The starting design was a 90-residue helical minibinder set against a mostly helical face of a DUF6165 family protein from Methylocystis sp. MJC1.

Target: MTNRQSISGNNEPLMLPASIGELFDRISILELKEHHIADVKKLSNVRQELKLLRETECRLRLATSDLASVRRELAEVNAALWAIEDEIRECERRGDFGSRFIELARSVYLQNDRRSALKYRLNQLCGSSLVEEKSYC

Starting binder: LFEIIEKLINEPSNIAEELYEMVDNVDPTTEGGRNFKNIFYVALAVRGLRAMLRKGGLSEEEREETERKLEEYKEILRELMRKVEVFADR

In silico complex, binder last:
């Protein structure tokens, strides 16, 4: 049995992410997959999930310029992580555990710290509308 | 998680490949998934630094720098594992 969303082909709505930061993080990851994945079936699944998350974003009516800047930084961090993990796997395939591999591995945790801070900041910018607002959405 | 990390650090065989598949299946958008990936890749760095010291052939300066980095990365690993609470108690 798999706990993954292996059954999303019948157009059921996805569960909302636990936070706004998680929503944007998931969107940015799916956008990276859309650019990198060539398999037609996988790409179709990515696009379907992305559409649903973007519809969720629209329903939340989150429109501030501060969000755009932080979202861009988050997308940049996720793109960096994608590239770093690709490079680590190339090094691992060669059996190359030298200095470059070690610096790449260090970069993963540094970038993930930044990712977490950006998600927190997104939650702060939007969390007052979800947590404090008792619903002016 | 502790046992997986200890195996990774100490085992030179194909265990890393199995853990890579596990890492590939981790959801990177969740806090738990990110924490697992952080721990995994820092543990790989610790493993690589230890392998460099074990292999030999380093100059004295290179050996000293490698030992310094190894201690730095071990501390980072301890901090990362500390942040991931043991949920087995629940």
């Amino acid at each position: 049995m798999t706990n993954r969303q292996s059954i999303s082909g019948n157009n059921e709505p996805l569960m909302l992410p636990a936070s706004i930061g998680e929503l944007f993080d998931r969107i940015s990851i799916l956008e990276l997959k859309e650019h990198h994945i060539a398999d037609v079936k996988k790409l179709s699944n990515v696009r379907q999930e992305l559409k649903l998350l973007r519809e969720t974003e629209c329903r939340l009516r989150l429109a501030t310029s501060d969000l755009a800047s932080v979202r861009r930084e988050l997308a940049e961090v996720n793109a960096a992580l994608w590239a770093i993990e690709d490079e680590i796997r190339e090094c691992e395939r060669r059996g190359d555990f030298g200095s470059r591999f070690i610096e790449l591995a260090r970069s993963v945790y540094l970038q993930n710290d930044r990712r977490s801070a950006l998600k927190y900041r997104l939650n702060q910018l939007c969390g007052s509308s979800l947590v404090e607002e008792k619903s002016y959405c | 998680l502790f046992e997986i990390i200890e195996k990774l650090i100490n085992e030179p065989s194909n265990i890393a490949e199995e853990l890579y598949e596990m890492v590939d299946n981790v959801d990177p958008t969740t806090e738990g998934g990110r924490n697992f990936k952080n721990i995994f890749y820092v543990a790989l760095a610790v493993r690589g630094l230890r392998a460099m010291l074990r292999k030999g052939g380093l100059s004295e300066e290179e050996r000293e720098e490698t030992e310094r980095k190894l201690e730095e990365y071990k501390e980072i690993l301890r901090e990362l594992m500390r942040k991931v609470e043991v949920f087995a108690d629940r």

The binder's helix 3 ran along target Ile88, Phe101, Ile102, Ala105, Val108 and Tyr109, with helices 2 and 4 alongside. The loop before helix 3 reached target Asp25, Arg26 and Lys119. All structures and effects on binding here were predicted computationally, not measured.

## Asn14 to Lys

The Asn14 to Lys change was predicted to be neutral for binding. Neither side chain at this helix 2 position kept any contact with the target, so the added charge had no partner. The starting design stayed.

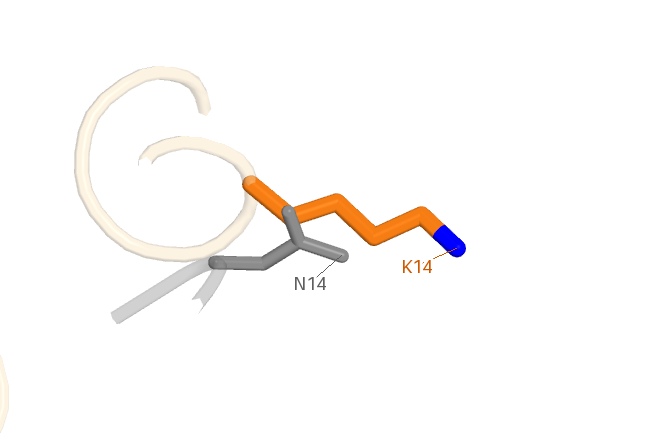
Asn14 to Lys, old side chain gray and new orange; target residues, blue in other close-ups, are too distant to draw. The close-ups each come from a single predicted structure, whose polar contacts are dashed; the text goes by what most predictions agree on, which may be fewer bonds.

## Asp24 to Phe

Asp24 to Phe came out as a neutral change in the prediction and was not kept. On helix 2, a salt bridge to target Arg89 became ring packing against it. Binder Glu21 took over the salt bridge and binder Tyr20 gained a hydrogen bond to target Glu92, which may have compensated.

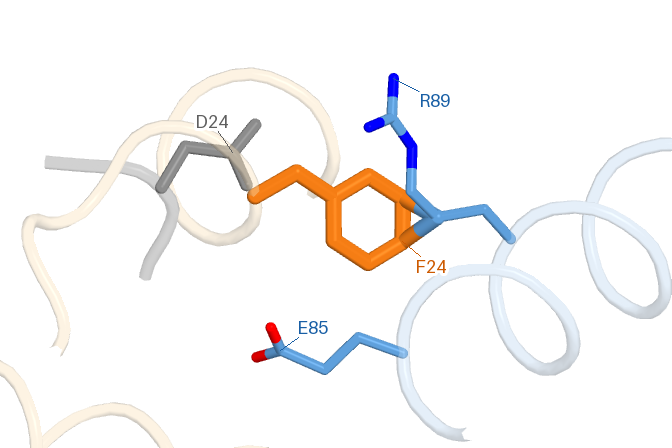
Asp24 to Phe, with target Glu85 and Arg89.

## Asp27 to Leu

Asp27 to Leu probably impaired binding, going by the model. The loop aspartate had formed a salt bridge with target Arg26, which leucine cannot do. The mutant could not be placed reliably, suggesting that this charge pair helped anchor the loop.

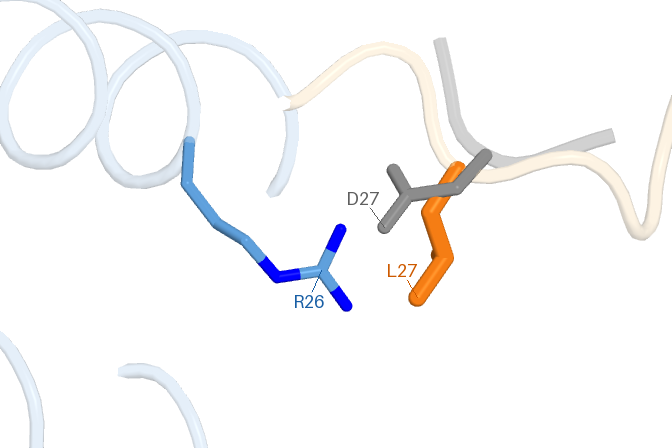
Asp27 to Leu, with target Arg26.

## Asn25 to Lys

The Asn25 to Lys mutation left predicted binding about the same. This helix 2 position had no lasting contact with the target before or after, and the asparagine was retained.

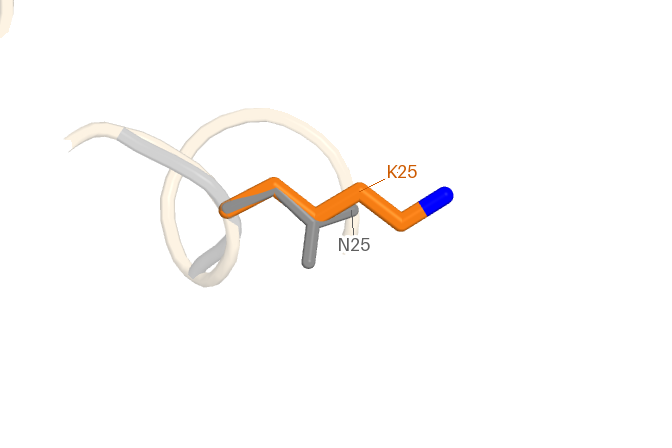
Asn25 to Lys, with the old binder overlaid on the new pose and no target residue near enough to draw.

## Tyr41 to Asn

For Tyr41 to Asn, the computed result was a setback. From helix 3, the ring had rested against target Glu85, Ile88, Ala105 and Val108. The mutant had no dependable binding position, plausibly because a small polar amide cannot cover that largely nonpolar patch.

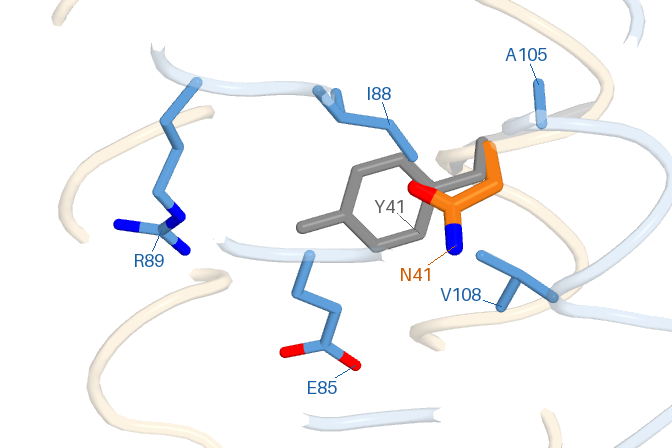
Tyr41 to Asn, overlaid on the earlier pose, with target Glu85, Ile88, Ala105 and Val108.

## Thr29 to Asn

Thr29 to Asn likely weakened binding, as modelled. The loop threonine had nestled against target Asp25, Arg26 and Ile29, with a hydrogen bond to Arg26 and a backbone one to target Lys119. The mutant's placement was uncertain, so a poor fit for the amide is only an inference.

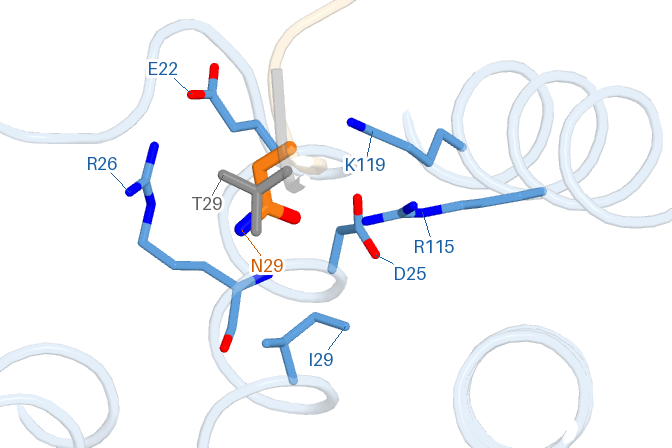
Thr29 to Asn, overlaid on the earlier pose, with target Asp25, Arg26, Ile29 and Lys119.

## Gly48 to Ala

The Gly48 to Ala change greatly helped predicted binding. Glycine on helix 3 had only grazed target Phe97 and Ile102, whereas alanine packed against Ile102. Binder Tyr41 also gained a hydrogen bond to target Glu85. The methyl probably filled a gap and may have steadied the helix. This became the best design so far.

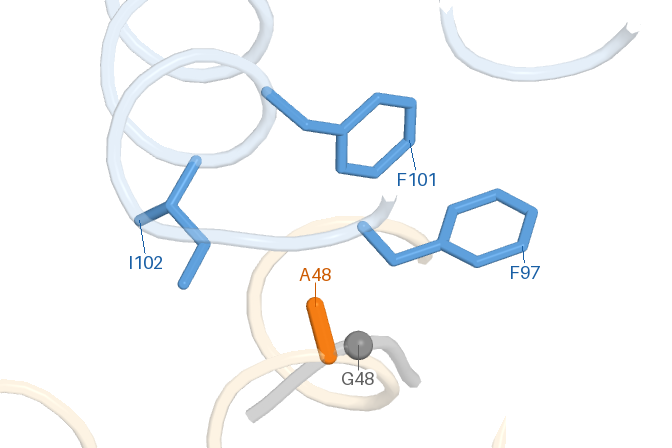
Gly48 to Ala, with target Phe97, Phe101 and Ile102.

## Ala45 to Met

Ala45 to Met, added to the Ala48 design, was a large predicted setback. This helix 3 residue left target Ile102 for Ala105 and Arg106, and the binder shifted, its Arg34 losing contact with target Asn112 and Arg115. Methionine seemed too big for the space.

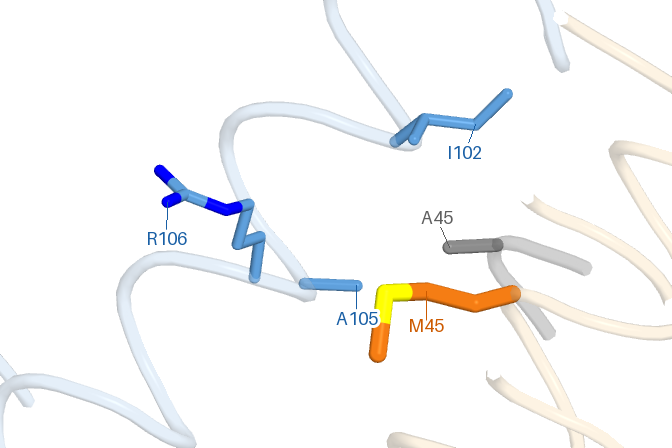
Ala45 to Met, with target Ile102, Ala105 and Arg106.

## Thr29 to Arg

Thr29 to Arg was expected to impair binding severely. Arginine still touched target Arg26, but the hydrogen bonds to target Arg26 and Lys119 disappeared, as did binder Asp27's salt bridge. A long positive side chain probably suited this snug site between positive residues poorly.

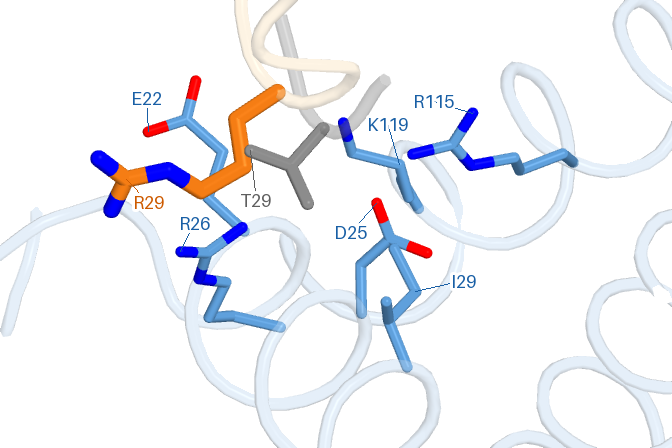
Thr29 to Arg, with target Asp25, Arg26, Arg115 and Lys119.

## Ala51 to Ile

The Ala51 to Ile change helped modelled binding. Alanine had made no stable contact, while the larger isoleucine reached target Phe97, apparently extending helix 3's hydrophobic contact. Binder Arg47 also settled against Phe97 and paired with target Glu92, though binder Ala45 lost its packing on target Ile102. The best design so far now carried Ala48 and Ile51.

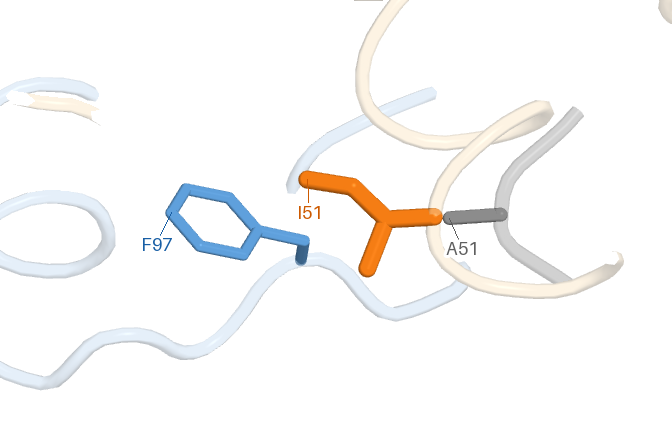
Ala51 to Ile, with target Phe97.

## Asn38 to Glu

Asn38 to Glu amounted to a setback in the prediction. Glutamate preserved this helix 3 position's packing on target Tyr109 and hydrogen bond to target Asn112, but put a negative charge near target Asp113. Repulsion is a likely cause, and binder Tyr41 also lost its hydrogen bond to target Glu85.

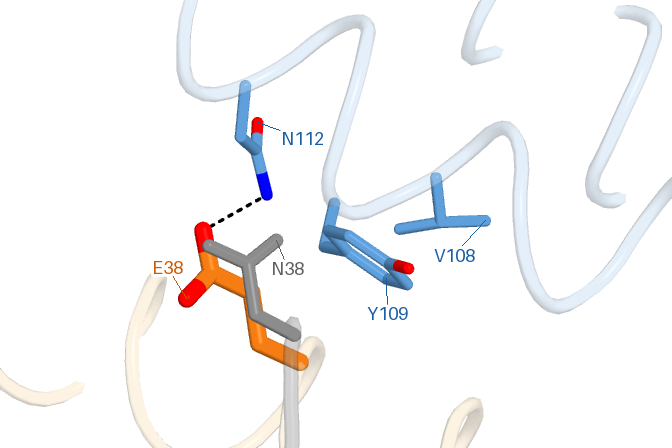
Asn38 to Glu, with target Val108, Tyr109 and Asn112.

## Met52 to Gln

Met52 to Gln probably improved binding, according to the model. Methionine on helix 3 had merely brushed target Phe97 and Ile102. Glutamine hydrogen bonded to the backbone of Phe97, in a target loop, and that defined polar contact presumably outweighed a loose greasy one. Gln52 joined Ala48 and Ile51 in the best design so far.

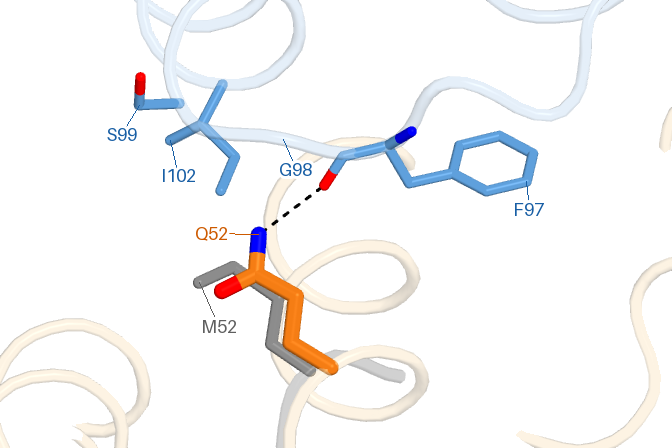
Met52 to Gln, with target Phe97, Gly98, Ser99 and Ile102.

## Ala45 to Val

The Ala45 to Val mutation hurt predicted binding. Alanine was by then back against target Ile102, and valine, like methionine, met target Ala105 and Arg106 instead. Binder Ala48 came off target Phe97, and binder Tyr73 off Ile102. Even modest bulk here appeared to pry neighbouring contacts apart.

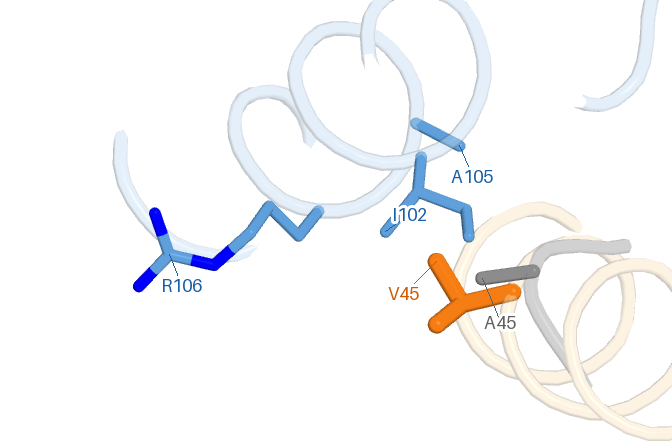
Ala45 to Val, with target Ile102, Ala105 and Arg106.

## Lys69 to Leu

Lys69 to Leu was computed to be a neutral change and was not kept. This helix 4 lysine had paired with target Glu103 in the starting design, but no longer did in the best design so far. Leucine found no partner either.

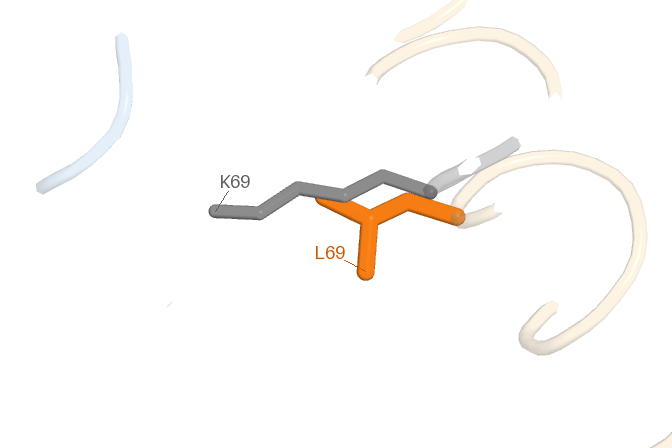
Lys69 to Leu, with no target residue near enough to draw.

## Thr29 to Ser

Thr29 to Ser probably impaired binding, judging by the prediction. Serine kept the packing on target Asp25 and Arg26 and the backbone bond to target Lys119, but lost the hydrogen bond to Arg26. Threonine's methyl may have held its hydroxyl in position.

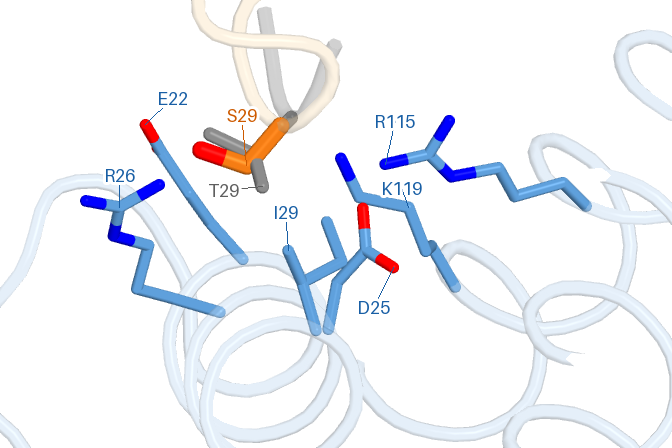
Thr29 to Ser, with target Asp25, Arg26, Ile29 and Lys119.

## Tyr20 to His

The Tyr20 to His change hurt computed binding. On helix 2, histidine still touched and hydrogen bonded to target Glu92, but gave up packing on target Ile88 and Arg89. Binder Tyr41 also lost its hydrogen bond to Arg89. The smaller ring seemingly covered too little surface.

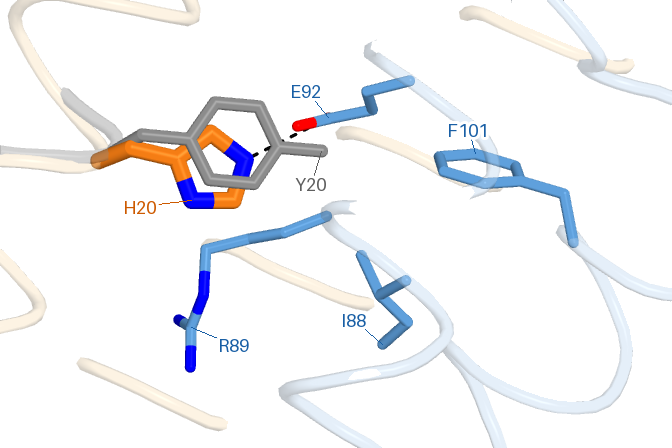
Tyr20 to His, with target Ile88, Arg89, Glu92 and Phe101.

## The final design and what the target wants

The best design overall combined Gly48 to Ala, Ala51 to Ile and Met52 to Gln. It had a confidently modelled interface and was predicted to bind far better than the start.

Final binder: LFEIIEKLINEPSNIAEELYEMVDNVDPTTEGGRNFKNIFYVALAVRALRIQLRKGGLSEEEREETERKLEEYKEILRELMRKVEVFADR

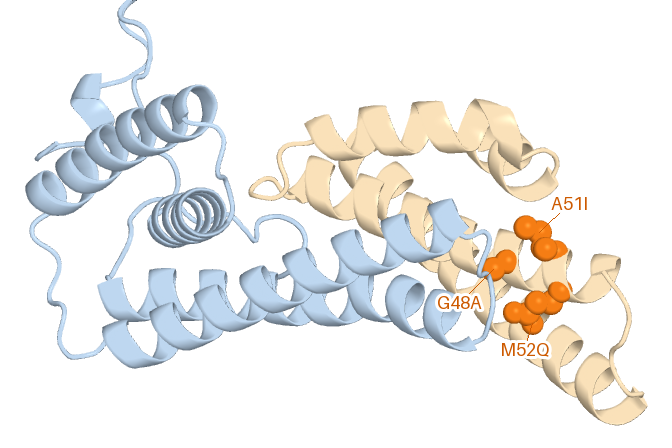
The final complex, target pale blue and binder pale orange, with side chains changed from the start as orange spheres.

The predictions favored a binder helix fitted closely to target Phe97, Phe101 and Ile102, with alanines at binder positions 45 and 48, a larger hydrophobic residue at 51, and an amide at 52 to bond with the target backbone. They also favored binder tyrosines at 20 and 41, which combined broad packing with hydrogen bonds, and a neutral asparagine at 38. In the binder loop, the preference was for Asp27 and Thr29 to hold target Arg26.

The changes to avoid, by these predictions, were extra bulk at 45, smaller side chains at 20 or 41, negative charge at 38, loss of the acid at 27, and replacing Thr29, even with serine. Mutations at 14, 25 and 69, which were out of contact when tried, brought no predicted gain.